Target, a gene transfer agent family protein from the Rhizobium/Agrobacterium group: MTPPKSLGEVTLPFGDGEYTFNLTWELACSWERDNGRSLFSTFNQMVQARAAMLIDIRSILHLGLVGGGMTPIEATSKVKTWVENRPIAESMPTVLTVVESFLFGTDKDVDTADG

Starting binder, a nanobody numbered sequentially along its chain: QVQLVESGGGLVQAGGSLRLSCAASGRTSSIKLMGWFRQAQGKEREFVATISLVVDFTYYTNSVKGRFTISRDDATNTVYLQMNSLKPEDTAIYYCAAARRLNVFLPEQQSAYNYWGQGTQVTVSS

The target's site is mostly helical. It includes a hydrophobic patch around Phe43 and Val47, a loop bearing Arg50, a stretch from Met92 to Phe104, and an acidic tail from Asp107 to Asp114. Every structure and binding outcome here is a computational prediction, not a measurement. Each round makes substitutions in the baseline, the best binder so far.

Q: Is there any predicted binding benefit from Lys32Leu with Leu102Arg?

A: None, the pair is a liability. In the baseline, Lys32 in CDR1 forms a salt bridge with target Glu100, and Leu102 in CDR3 packs against target Phe43 and Glu100. The variant has no reliable pose, and either substitution could be responsible.

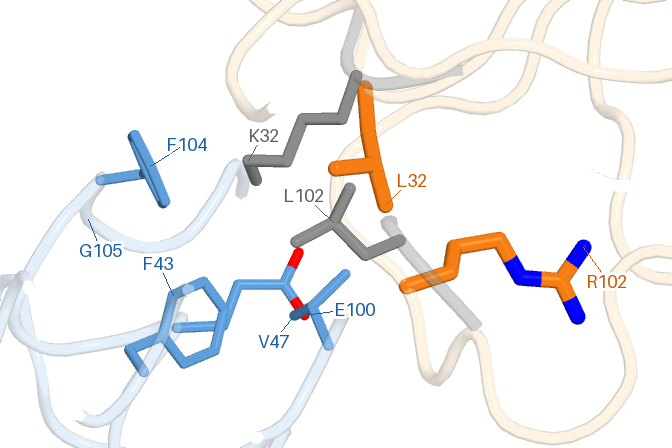
Leu102Arg and Lys32Leu, overlaid on the earlier pose near target Phe43, Glu100 and Phe104, with old side chains gray, new ones orange and target residues blue. Here and below, any dashes link polar atoms that lie close in one sampled model; some don't hold up in repeat predictions, and the text doesn't count them.

Q: How would you characterise the binding outcome of Tyr59Val?

A: Predicted binding is essentially unchanged, so the baseline stays. Either side chain at this CDR2 position only grazes target Arg50, suggesting that the ring contributes little in this design.

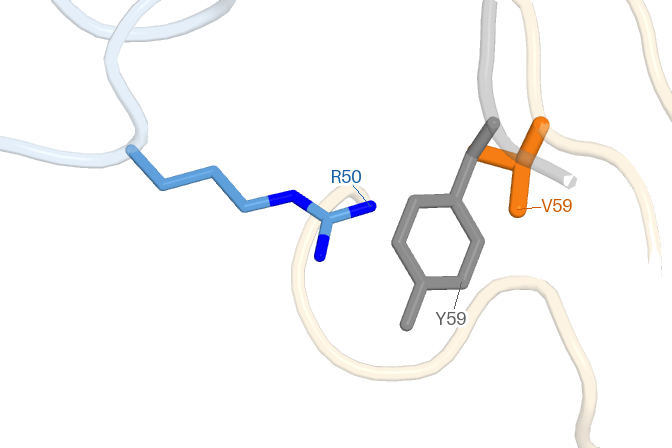
Tyr59Val beside target Arg50.

Q: May I ask whether Ile31Leu with Pro107Leu is bad news for binding?

A: No, it is predicted to be very good news, and this becomes the baseline. Neither new leucine, in CDR1 or CDR3, touches the target steadily. Elsewhere, binder Leu102, Val104 and Leu106 gain packing on target Val47, Arg50 and Pro93, respectively, though some contacts are lost. Removing proline may let CDR3 settle differently, but neither substitution is tested alone.

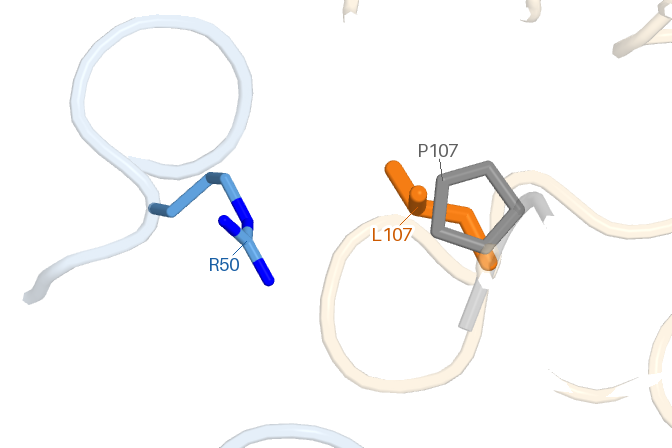
Pro107Leu near target Arg50.

Q: Would swapping the baseline for the Asp56Ser, Phe57Leu variant improve our hit?

A: No, it is a predicted setback. In CDR2, Asp56 has a backbone hydrogen bond to target Gln48, which Ser56 merely brushes. Leu57 keeps the phenylalanine's contact with target Val47 but loses Arg50, perhaps for lack of a broad ring.

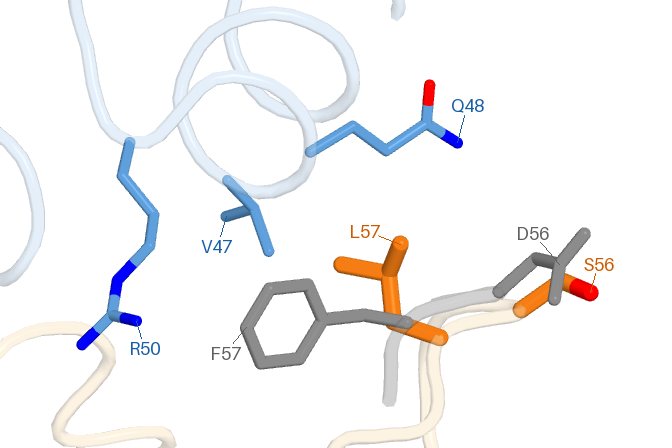
Phe57Leu and Asp56Ser by target Val47, Gln48 and Arg50.

Q: Which bin fits Val54Leu with Arg101Asn: stronger binder, weaker binder or no change?

A: Weaker binder, by prediction. Position 54 in CDR2 still packs on target Phe104, and position 101 in CDR3 makes only glancing contacts before and after. Binder Lys32 and Val55 lose packing on target Phe104 and Val47, respectively, so the harm may be indirect.

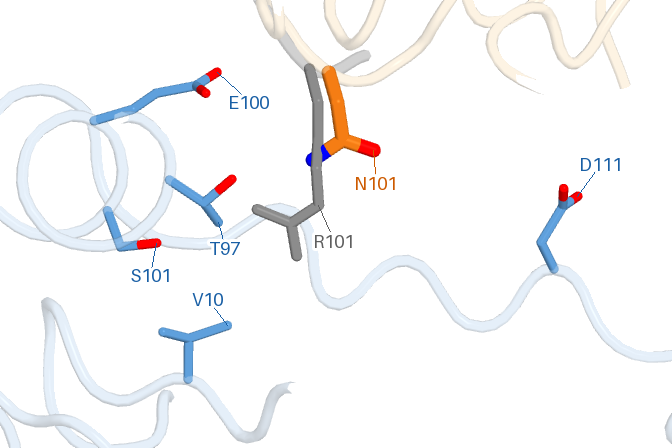
Arg101Asn near target Val10, Thr97, Glu100 and Ser101.

Q: With Val55Thr and Arg101Tyr, does the binder hold on as well as before?

A: No, its predicted hold is far weaker, with no dependable pose. Val55 in CDR2 nestles against target Phe43, Asn44, Val47 and Gln48, and threonine would bring a hydroxyl to that greasy patch. The tyrosine, replacing a loosely engaged arginine, may share the blame.

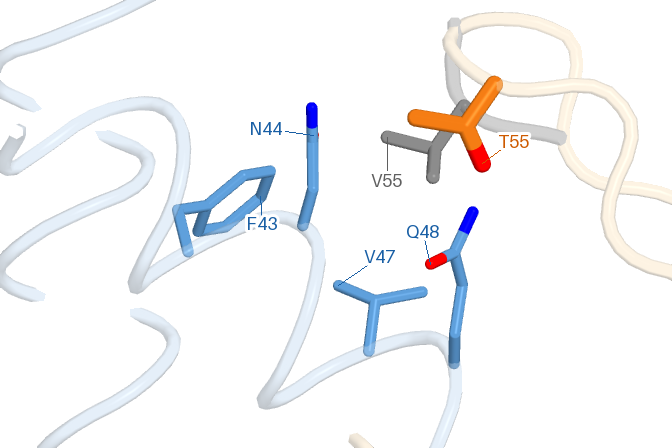
Val55Thr, overlaid on the earlier pose by target Phe43, Asn44, Val47 and Gln48.

Q: Does Phe57Arg bring any binding benefit?

A: None, it is a predicted liability. Arg57 hydrogen-bonds to the backbone of target Gln48 but gives up the ring's packing on target Val47 and Arg50. Even a new salt bridge from binder Glu108 to target Arg50 does not compensate, suggesting that the aromatic packing matters more.

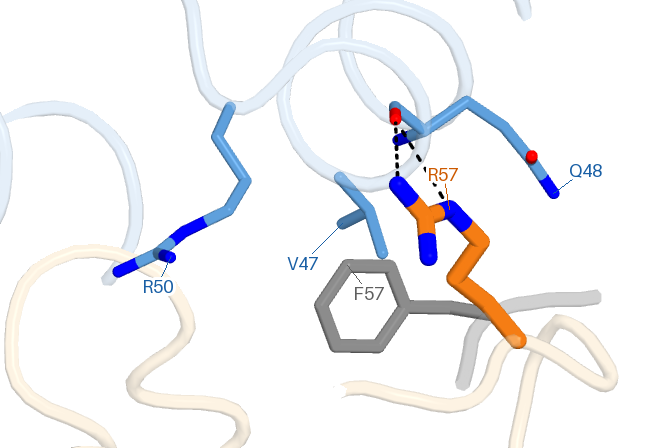
Phe57Arg among target Val47, Gln48 and Arg50.

Q: What is the binding outcome of Val55Ser?

A: Predicted binding is severely impaired, and no trustworthy pose emerges. This substitution comes alone, so the loss belongs to position 55. Small, polar serine presumably cannot cover target Phe43 and Val47 as valine does.

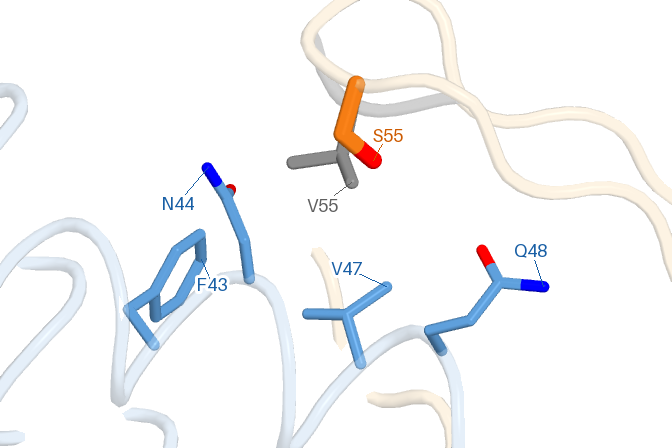
Val55Ser against target Phe43, Asn44, Val47 and Gln48.

Q: If you don't mind my asking, is Val55Ser with Arg100Lys bad news?

A: Yes, it is predicted to be bad news, though less so than Val55Ser alone. Ser55 hardly reaches target Val47. In CDR3, Lys100 trades the arginine's packing on target Val110 for a salt bridge to target Asp107, which may soften the loss.

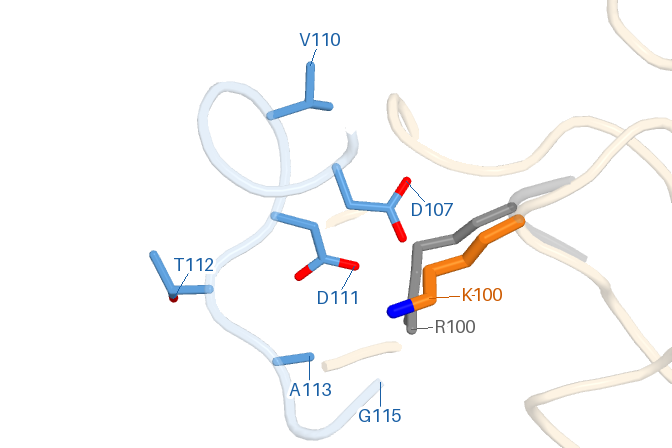
Arg100Lys near target Asp107, Val110 and Asp111.

Q: Would the Arg27Gly variant improve on the baseline?

A: No, it is a lateral change in predicted binding, and it is not kept. Arg27 in CDR1 only skims target Asp109 and Val110, so glycine apparently has little to lose.

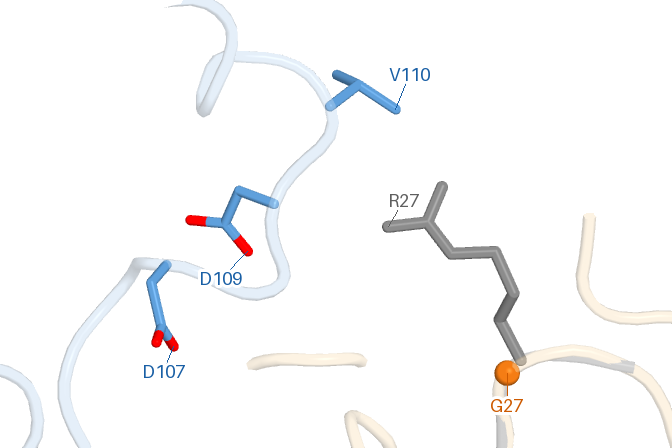
Arg27Gly near target Asp107, Asp109 and Val110.

Q: Does Val55Ala with Phe105Ile sort as stronger, weaker or no change?

A: Much weaker in the prediction, with no reliable pose. Phe105 in CDR3 spans target Arg50, Met92, Pro93 and Leu96, while Val55 covers the patch at target Val47. Both replacements are hydrophobic but smaller, so lost surface is a plausible cause, though their shares are unknown.

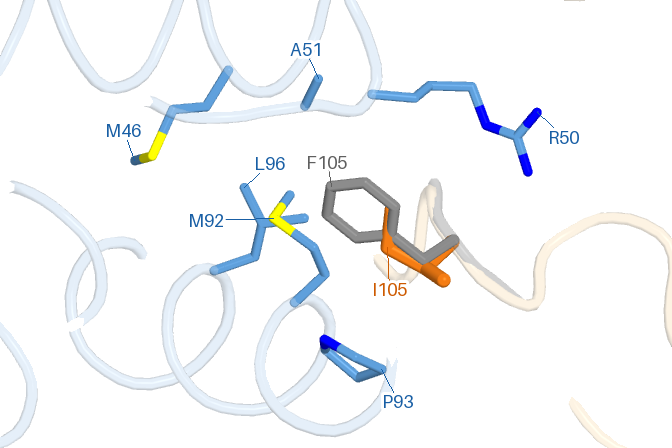
Phe105Ile among target Arg50, Met92, Pro93 and Leu96.

Q: Does the Lys32Phe, Phe57Asn variant grip the target as well as the baseline does?

A: No, it is expected to grip far less well, and its pose is uncertain. Phenylalanine cannot reproduce the salt bridge from Lys32 to target Glu100, and asparagine lacks the ring that Phe57 lays against target Val47 and Arg50. Either loss could matter.

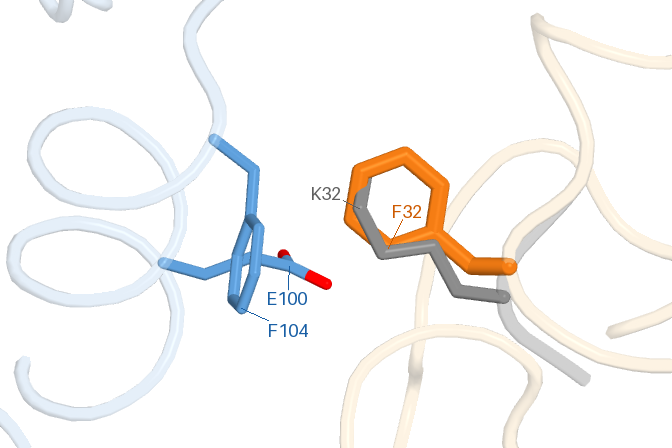
Lys32Phe beside target Glu100 and Phe104.

Q: Is there any binding benefit from Leu102Ser?

A: Yes, a predicted benefit, making this the baseline. Serine gives up packing on target Phe43 and Val47, but keeps the backbone hydrogen bond to target Glu100 and adds another through its hydroxyl. Binder Lys32 loses its salt bridge to that glutamate, while binder Arg100 gains one to target Asp114. A small hydrogen-bond donor seems to suit this spot.

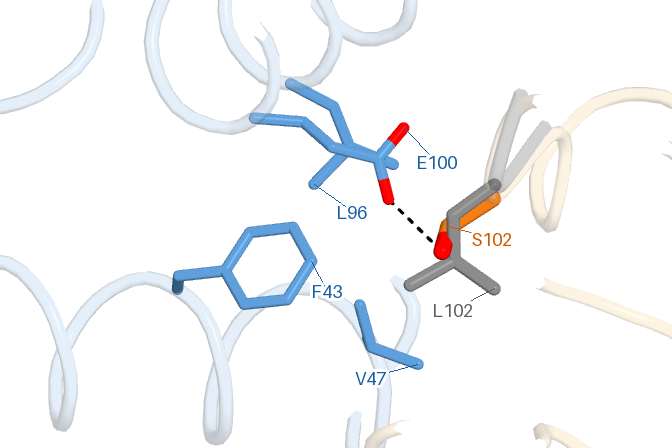
Leu102Ser near target Phe43, Val47 and Glu100.

Q: How would you describe binding after Val54Phe with Ser102Phe?

A: It is predicted to be badly impaired, with no credible pose. Val54 fits against target Phe43 and Phe104, and Ser102 bonds to target Glu100. Two large rings may crowd this area, and the serine hydroxyl is gone too.

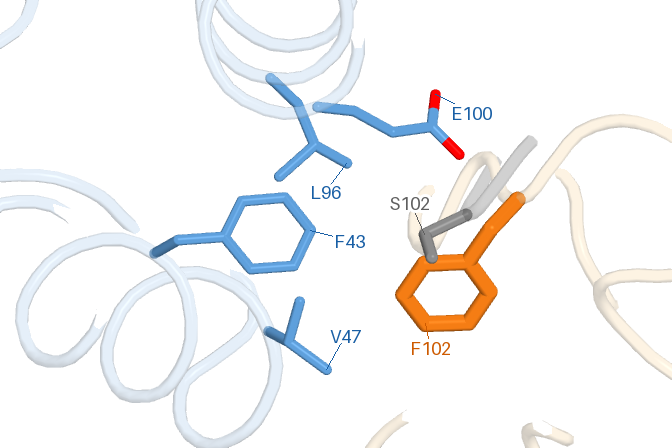
Ser102Phe near target Phe43, Val47, Leu96 and Glu100.

Q: Might I ask whether Val104Tyr is bad news for the binder?

A: Yes, the prediction is very bad news, and the pose becomes unreliable. Binder Val104 in CDR3 packs on target Val47 and Arg50 and makes a backbone hydrogen bond to that arginine. Tyrosine is probably too large for such a close fit.

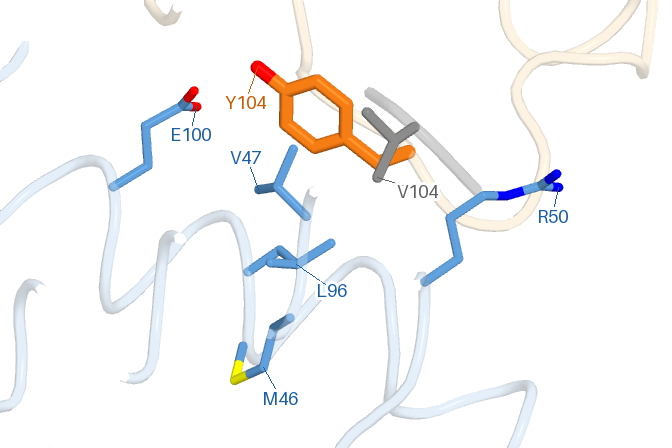
Val104Tyr among target Met46, Val47, Arg50 and Leu96.

Q: Would switching to Ser102Leu with Leu107Ile improve our hit?

A: No, it is a large predicted setback. Leu102 recovers its packing on target Phe43 and Val47, but the hydroxyl bond to target Glu100 goes, as does binder Arg100's bridge to target Asp114. The drop exceeds serine's earlier gain, so Ile107 may contribute, although its lack of steady contact leaves the reason unclear.

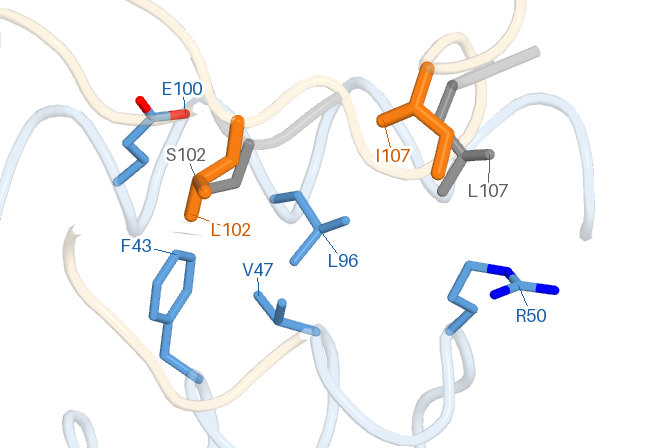
Ser102Leu and Leu107Ile with target Phe43, Val47, Arg50 and Glu100.

Q: Where does Arg101Glu with Asn114Gly belong: stronger, weaker or no change?

A: Weaker, as modelled. Glu101 loses the arginine's packing on target Thr97 and puts a negative charge near target Glu100, where repulsion is plausible. Gly114 in CDR3 drops a faint contact with target Asp114, and binder Arg100 loses its bridge to that residue.

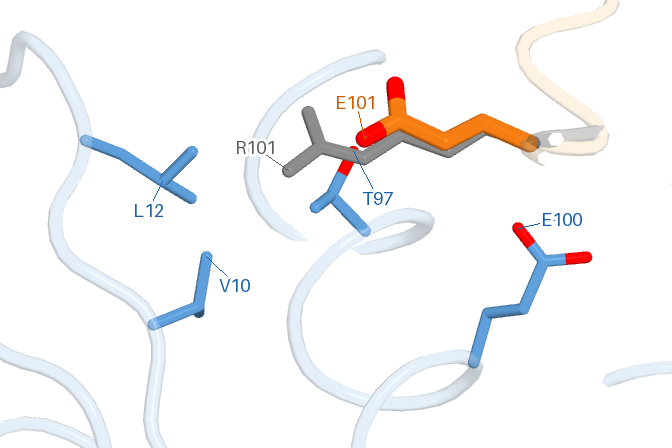
Arg101Glu near target Val10, Leu12, Thr97 and Glu100.

Q: With Tyr59Glu and Leu106Tyr, does the binder still hold on as well?

A: Yes, and it is predicted to hold even better, so both are kept. Glu59 replaces tyrosine's hydrogen bond and packing on target Arg50 with a salt bridge. In CDR3, Tyr106 packs on target Pro93, where leucine has no steady contact. Binder Leu107 and Glu108 also engage target Arg50. Charge pairing and ring packing could both help.

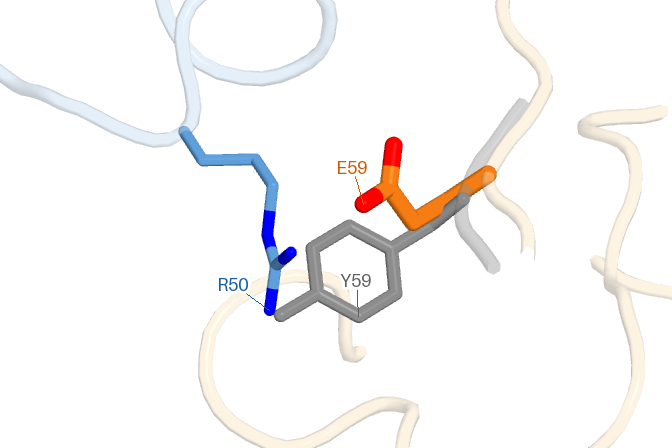
Tyr59Glu beside target Arg50.

The best design carries Ile31Leu, Tyr59Glu, Leu102Ser, Leu106Tyr and Pro107Leu. It has a confidently modelled interface and is predicted to bind far better than the starting nanobody.

Its sequence is: QVQLVESGGGLVQAGGSLRLSCAASGRTSSLKLMGWFRQAQGKEREFVATISLVVDFTEYTNSVKGRFTISRDDATNTVYLQMNSLKPEDTAIYYCAAARRSNVFYLEQQSAYNYWGQGTQVTVSS

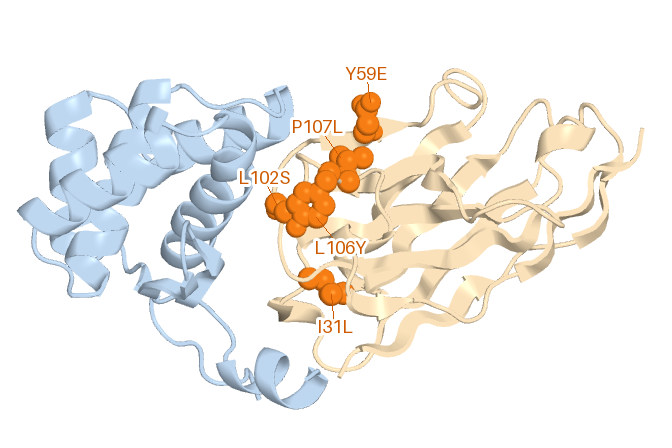
The final complex, with the target pale blue, the binder pale orange and side chains that differ from the start as orange spheres.

For this target, the predictions favor compact hydrophobic side chains on the patch around its Phe43 and Val47, supplied by binder valines at 54, 55 and 104. They favor aromatic rings at binder 57, against target Val47 and Arg50, and at 105 and 106, around target Pro93. Target Arg50 is met by binder glutamates at 59 and 108. Target Glu100 is best served by serine at binder 102, with Lys32 alongside, while binder Arg100 pairs with target Asp111 and Asp114. The leucines at binder 31 and 107 are worth keeping together.

The predictions argue against serine at binder 55, tyrosine at 104 and arginine at 57. Less certainly, since these substitutions come in pairs, they discourage bulk at 54 or 102, a smaller residue at 105, and replacing Lys32 or Arg101.